The target was PqqD, a peptide chaperone of pyrroloquinoline quinone biosynthesis, from unclassified Rhodospirillales: MNPALSEDGILVLPPWVRLRFDPVRGRHVLLAPERVLFPCPTAVAILERLGEGRRFGDLVETLAAEFDAPREVIARDVRAMMEDLLAQDFLTLRPSETVDG

The starting binder was a nanobody, numbered here sequentially: QVQLQESGGGLVQAGGSLRLSCAASGSVFTTFKMGWYRQAPGKQREFVAISIFASLIDAGSVKGRFTISRDNAKNTVYLQMNSLEPEDTAVYYCNVDTWTGDYWGQGTQVTVSA

Predicted structure:
Amino acid sequence: MNPALSEDGILVLPPWVRLRFDPVRGRHVLLAPERVLFPCPTAVAILERLGEGRRFGDLVETLAAEFDAPREVIARDVRAMMEDLLAQDFLTLRPSETVDG
Amino acid sequence: QVQLQESGGGLVQAGGSLRLSCAASGSVFTTFKMGWYRQAPGKQREFVAISIFASLIDAGSVKGRFTISRDNAKNTVYLQMNSLEPEDTAVYYCNVDTWTGDYWGQGTQVTVSA
């Protein structure tokens, strides 16, 4: 299932997913029970900005300021990554946002 | 998978110029970053210049001498190297980040003679 990602969606790394540095390979790995991904360094930087959960719009604003880049470029590129992670169950959208949003 | 094709290296006298290019082809997810790193003999690979989210960033040691540019229609990144010094002698590697791909070219030798 590919849930739609809105500006208000709160993206969370689930507790069974871990971002770790692998010193033997010299790169980060994104670990889940049955799968592993090898995020590029830019993707690692994006994942590190998720914290305990991050609104997609806020993530985009943070990255646009950090990289001094157009918001629309950040939003397009990061949305593609976030939707892929959601589809693969490496991310979740926080439920129960209807009260606040 | 992404394939990288680098070109433009070679031997040049100090003060000269070279232009490196690196074309990315194949099945490409969104390309976050395209850029250049270099490694001199006995030294660690070091950052030279990148294009990331349409921003251009270069290393202080090459600032003002090297210019990175990117042609998104061709998925190609260029490095114009001017005022070359013997210290710039190294293998120059193209690097491309595409979410789950961290791709590296095989490297092109740049040799700057005194």

The site was largely helical, with a hydrophobic patch (A43, I46, M81, L85), the acidic D77 and D84, and loops around C40 and F67. The binder initially met it with F29, T30 and F32 in CDR1, I52, F53 and S55 in CDR2, and D97, W99 and D102 in CDR3. Every structure and effect described here was computed rather than measured.

## Candidate 1

In the I52V/F53P/S55V variant, predicted recognition of the target was poorer. Binder I52 and F53 had rested against target T42 and F67, while S55 hydrogen-bonded to the target backbone. No reliable pose emerged, perhaps because both a ring and a hydroxyl were lost. The starting sequence remained the working design.

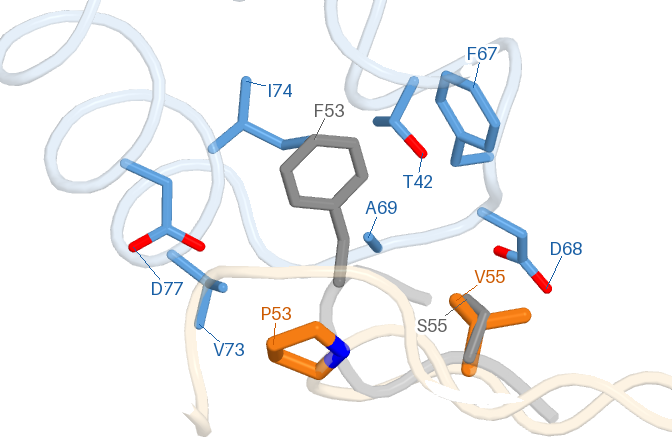
F53P/S55V overlaid on the earlier pose near target F67 and D68, with old side chains gray, new ones orange and target residues blue. Each close-up shows one of several predicted models, with close polar atoms joined by dashes; some don't hold up in repeat predictions, and the text doesn't count them.

## Candidate 2

F32L made modelled binding deteriorate sharply. Binder F32 had lain against target C40, T42, A43, I46, D77 and M81, and the variant could not be placed confidently. Leucine, though hydrophobic, probably filled this space less well than a flat ring.

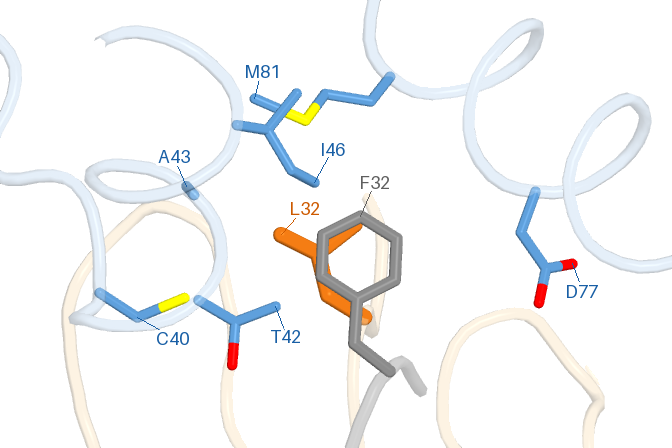
F32L near target A43, I46 and M81.

## Candidate 3

With W99Y in place, predicted binding was stronger. Tyrosine gave up tryptophan's contacts with target L37, P39 and A43, but kept the packing against M81, D84 and L85, the hydrogen bond to D84 and the backbone pairing with C40. The smaller ring may have fitted this partly polar surface more comfortably. W99Y was carried forward.

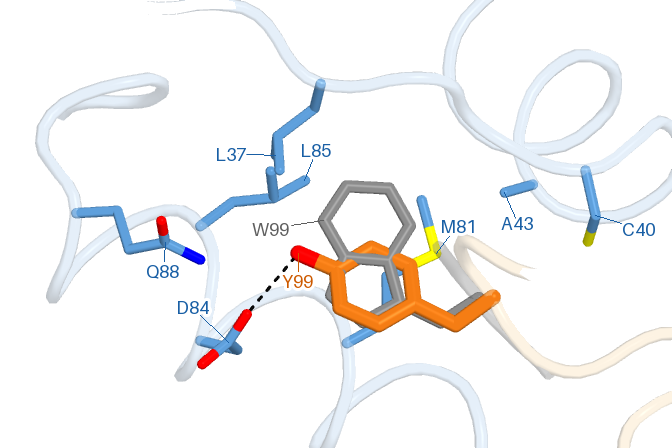
W99Y near target M81, D84 and L85.

## Candidate 4

K33A/D97Q/D102E yielded a binder expected to grip less firmly than the working design. Binder Q97 added a contact with target P41, while A33 and E102 kept their predecessors' contacts. Binder Y99 gained a hydrogen bond to target Q88, but its backbone bond to C40 disappeared, as did binder F32's contact there. Those losses may have outweighed the gains.

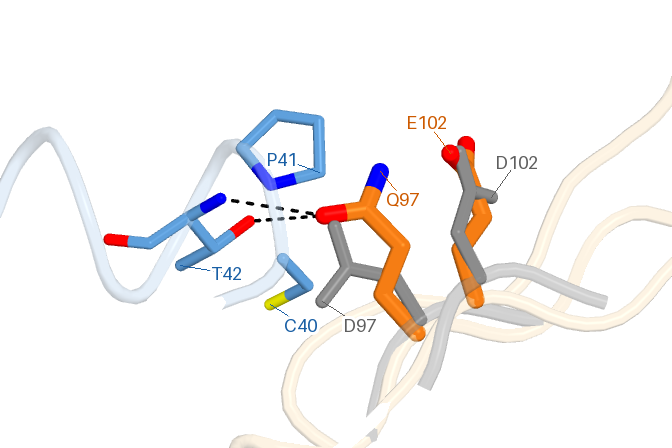
D97Q/D102E near target C40, P41 and T42.

## Candidate 5

In the K33A/D97Q/T98I variant, computed recognition was better, and it became the working design. The longer, neutral Q97 reached target P41 and preserved the hydrogen bonds to T42, while binder A33 and I98 only grazed the surface. Binder F29 and F32 lost contact with target A80 and C40, respectively. Unlike in candidate 4, binder Y99 kept its backbone bond, which may explain the difference.

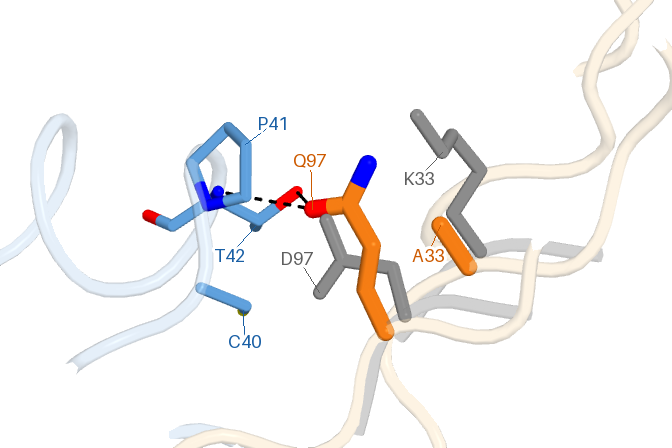
K33A/D97Q near target C40, P41 and T42.

## Candidate 6

A54V/Y99F/D102N caused predicted binding to fall steeply. Binder V54 gained packing against target P70 and V73, but N102 lost touch with target C40. Lacking a hydroxyl, binder F99 also dropped tyrosine's hydrogen bonds to target D84 and Q88, a plausible but unisolated cause.

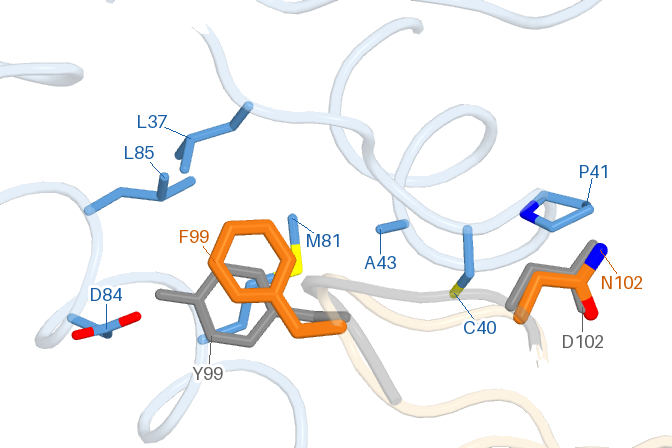
Y99F/D102N near target C40, M81 and D84.

## Candidate 7

With F29L in place, modelled binding was weaker. Neither residue at this CDR1 position touched the target consistently, and binder G101 even gained a backbone hydrogen bond to target F38. The contacts did not explain the decline.

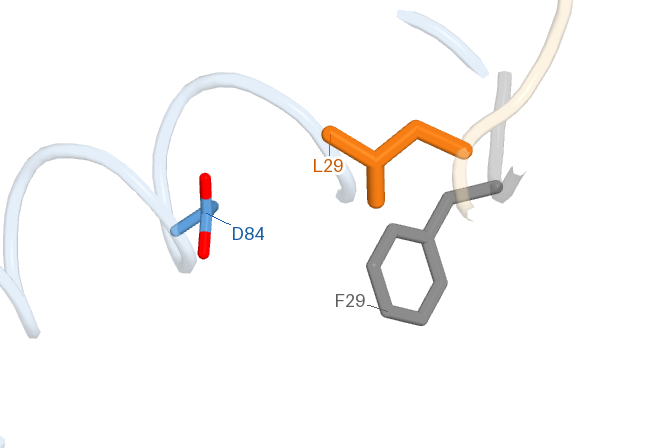
F29L near target D84.

## Candidate 8

T30K/Q97L/Y99F yielded a binder predicted to hold far less firmly, with no dependable pose. Binder T30 had only brushed the target. The CDR3 substitutions seemed likelier causes, since they removed hydrogen-bonding groups facing target T42, D84 and Q88.

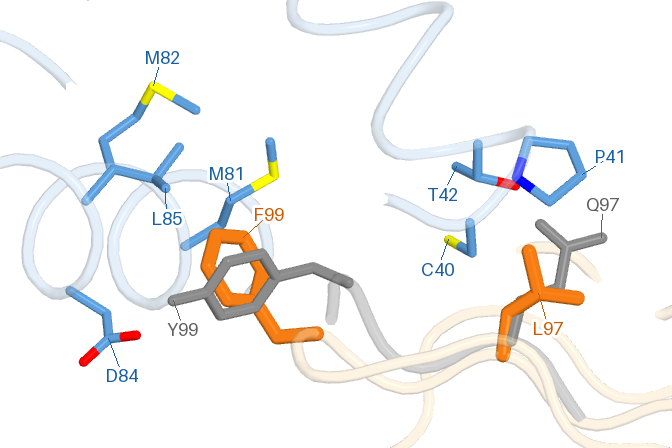
Q97L/Y99F overlaid on the earlier pose near target T42 and D84.

## Candidate 9

In the Q97W/Y99M/T100I variant, predicted recognition was much poorer and the pose uncertain. Bulky tryptophan may have crowded target C40 to T42, where glutamine had fitted, while methionine lacked the ring and hydroxyl that had engaged target D84.

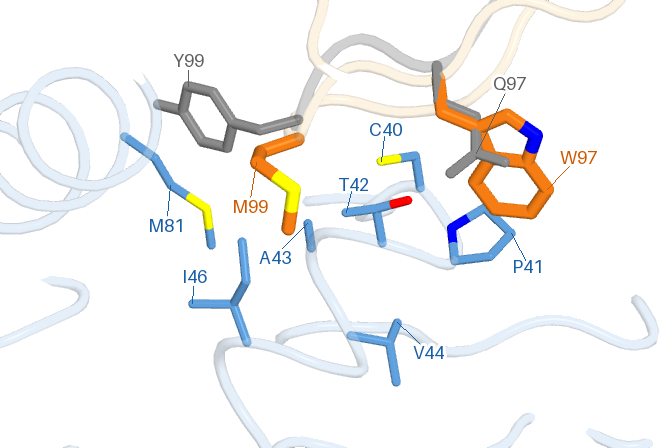
Q97W/Y99M overlaid on the earlier pose near target T42 and M81.

## Candidate 10

T30N/F32N/G101T made computed binding deteriorate greatly, leaving no trustworthy pose. Binder T30 and G101 had been marginal contacts, whereas F32 had sat against target I46 and M81. A small polar amide was probably a poor match for that hydrophobic patch.

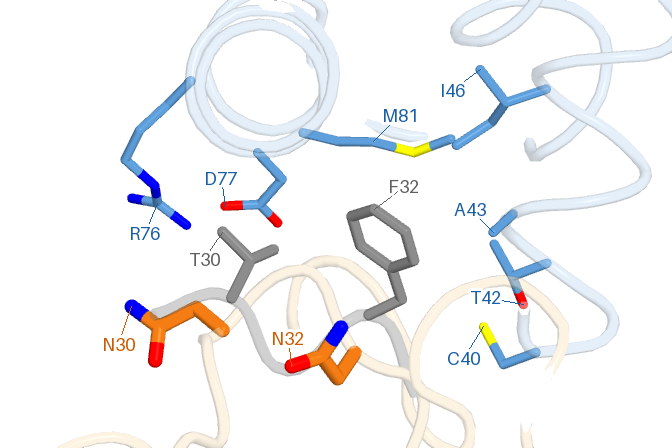
T30N/F32N overlaid on the earlier pose near target I46, D77 and M81.

## Candidate 11

With Y99R/T100L/D102E in place, expected binding was far weaker. Binder L100 gained packing against target P39 and L85, and E102 kept the existing contacts. Binder R99, however, retained only target M81 and lost every hydrogen bond. Its positive charge apparently could not replace tyrosine's fit, even near acidic D84 on the target.

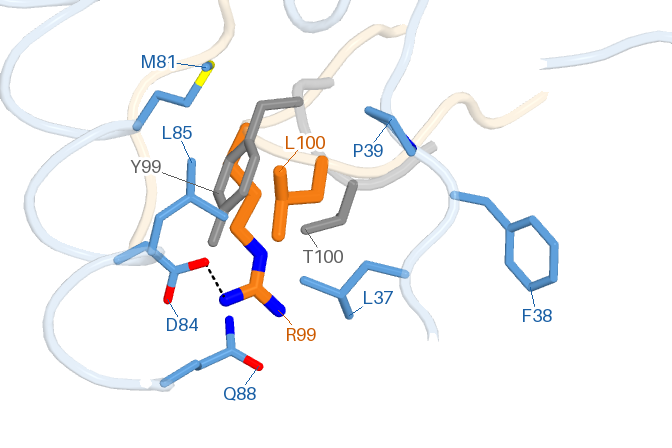
Y99R/T100L near target P39, M81 and D84.

## Candidate 12

F32Y/Q97H/Y99R gave a much looser predicted grip and no clear pose. All three binder positions had made substantial contacts. A hydroxyl may have been unwelcome in the hydrophobic patch, but the hydrogen bonds to target T42 and D84 were also at risk.

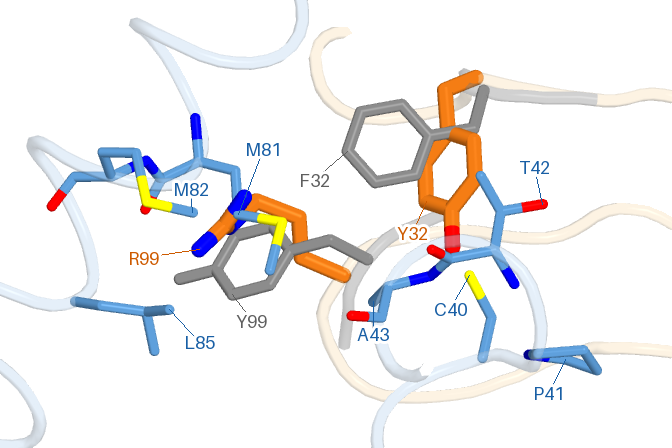
F32Y/Y99R overlaid on the earlier pose near target A43, M81 and L85.

## Candidate 13

In the T30S/F32I/I52L variant, modelled recognition was far poorer, and the binder could not be positioned reliably. Binder I52 had touched target F67, so its reshaping may have mattered. Together with F32L, though, the result suggested that position 32 needed more than hydrophobicity.

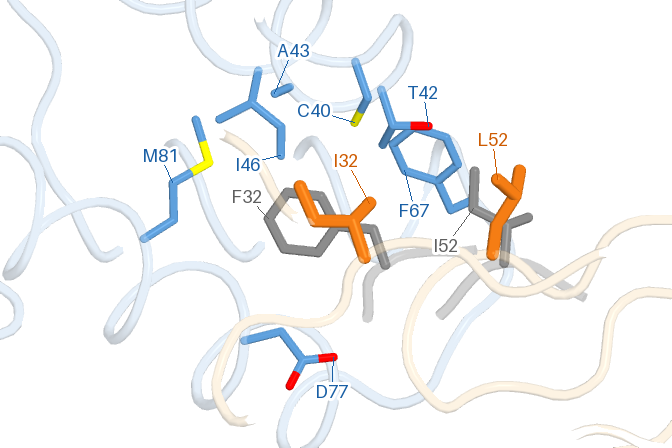
F32I/I52L near target I46, F67 and M81.

## Candidate 14

F53S/I98L/G101S sharply reduced predicted binding and left the pose unresolved. The two CDR3 residues had hardly met the target, but binder F53 had spanned target T42, F67, I74, D77 and V78. Serine was probably too small and polar to cover that surface.

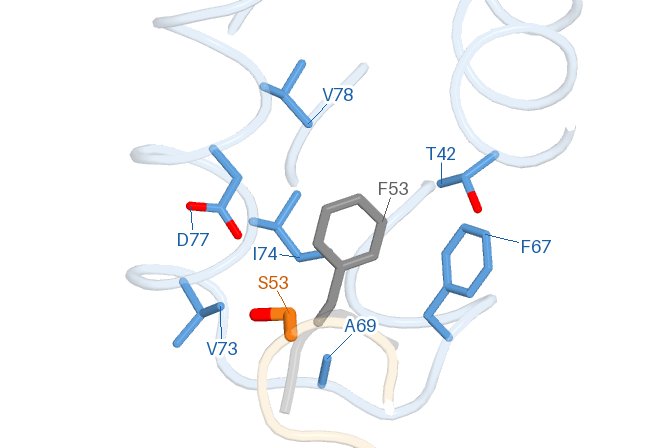
F53S overlaid on the earlier pose near target F67, I74 and V78.

## Candidate 15

With T30Y/F53N/Y99L in place, computed binding was much weaker, with no convincing pose. The binder lost the rings that had met target F67 and M81, and a new ring at peripheral position 30 evidently did not compensate.

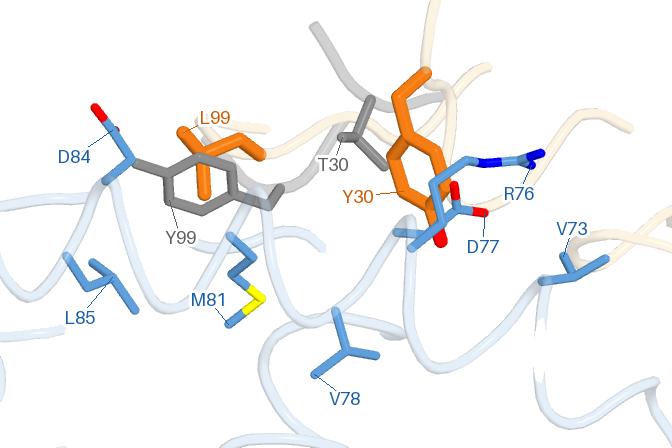
T30Y/Y99L overlaid on the earlier pose near target D77, M81 and D84.

## Candidate 16

F53V/S55Y/Q97Y yielded a binder expected to grip far less firmly, and its placement was uncertain. Valine offered target F67 and I74 less surface, while the tyrosines may have been too bulky to preserve hydrogen bonds to target T42 and the F67 backbone.

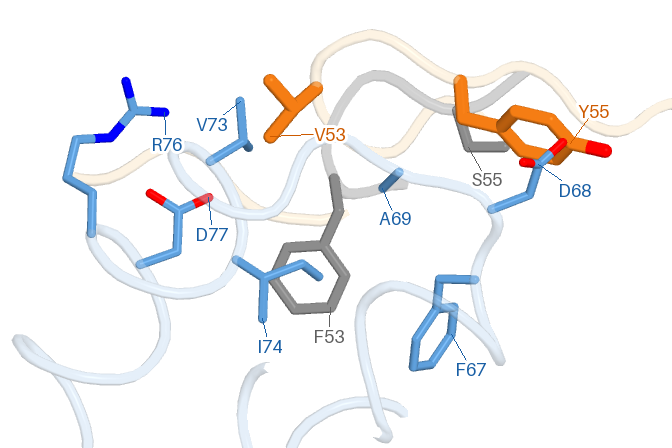
F53V/S55Y overlaid on the earlier pose near target F67, D68 and I74.

## Candidate 17

In the V28T/T30P/D102E variant, predicted recognition was better, and all three substitutions entered the working design. Binder P30 settled against target D77 and A80, where threonine had only skimmed D77, and binder A54 now met target P70. Binder T28 made no stable contact, and E102 kept target P41 but lost C40. Proline may have helped by adding packing and stiffening CDR1, though it was not tested alone.

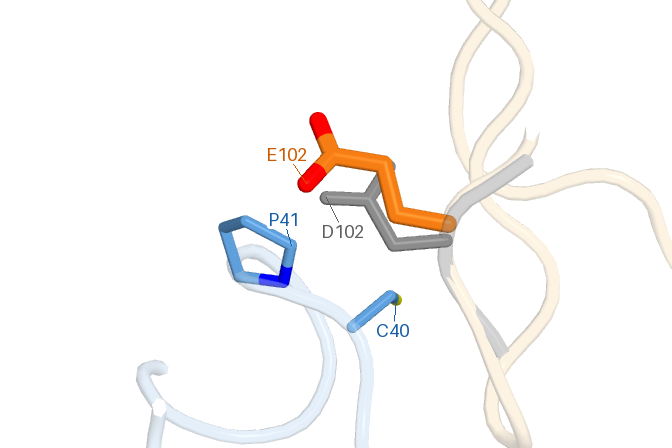
D102E near target C40 and P41.

## Candidate 18

P30F/F32A/I98F made modelled binding deteriorate severely against the working design, with no reliable pose. The proline facing target D77 and A80 was gone, and alanine probably left a gap beside target I46 and M81 that the added rings could not fill.

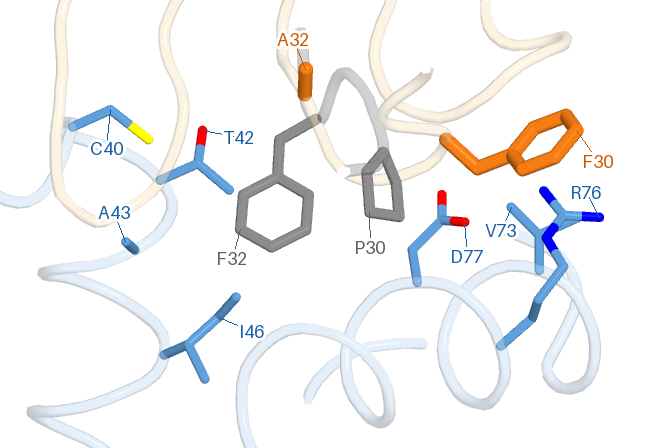
P30F/F32A overlaid on the earlier pose near target I46 and D77.

## The resulting design

Candidate 17 was the best overall, carrying V28T/T30P/K33A/D97Q/T98I/W99Y/D102E. It had a confidently modelled interface and was predicted to bind far better than the starting nanobody.

Its sequence: QVQLQESGGGLVQAGGSLRLSCAASGSTFPTFAMGWYRQAPGKQREFVAISIFASLIDAGSVKGRFTISRDNAKNTVYLQMNSLEPEDTAVYYCNVQIYTGEYWGQGTQVTVSA

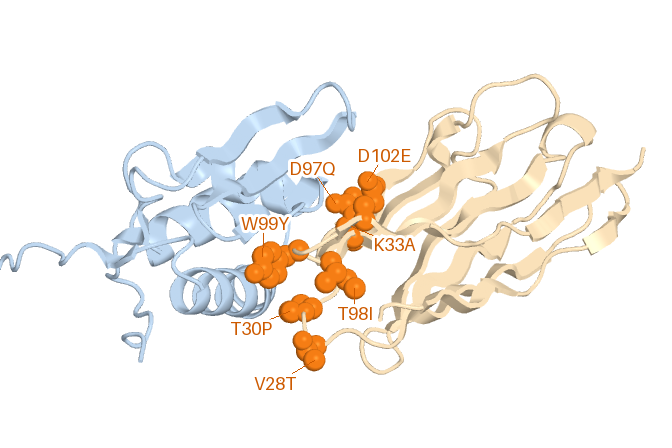
The final complex, with the target pale blue, the binder pale orange and substituted side chains as orange spheres.

The predictions favored three aromatic anchors on the binder: F32 against target I46 and M81, F53 against target F67 and I74, and Y99 against target M81 and L85. At 99, tyrosine outperformed tryptophan while hydrogen-bonding to target D84 and the C40 backbone. Around these anchors, the favored design used a small polar S55 against the target's F67 and D68 backbone, Q97 to hydrogen-bond with target T42, and a compact P30 beside target A80, although none was tested alone.

The changes to avoid were leucine at binder position 29 or 32 and, on evidence from combined substitutions, other replacements of F32, smaller residues at 53, aromatic or hydrophobic residues at 97, and loss of the hydrogen-bonding ring at 99. Extra packing at the edges did not rescue predicted binding once an anchor was disturbed.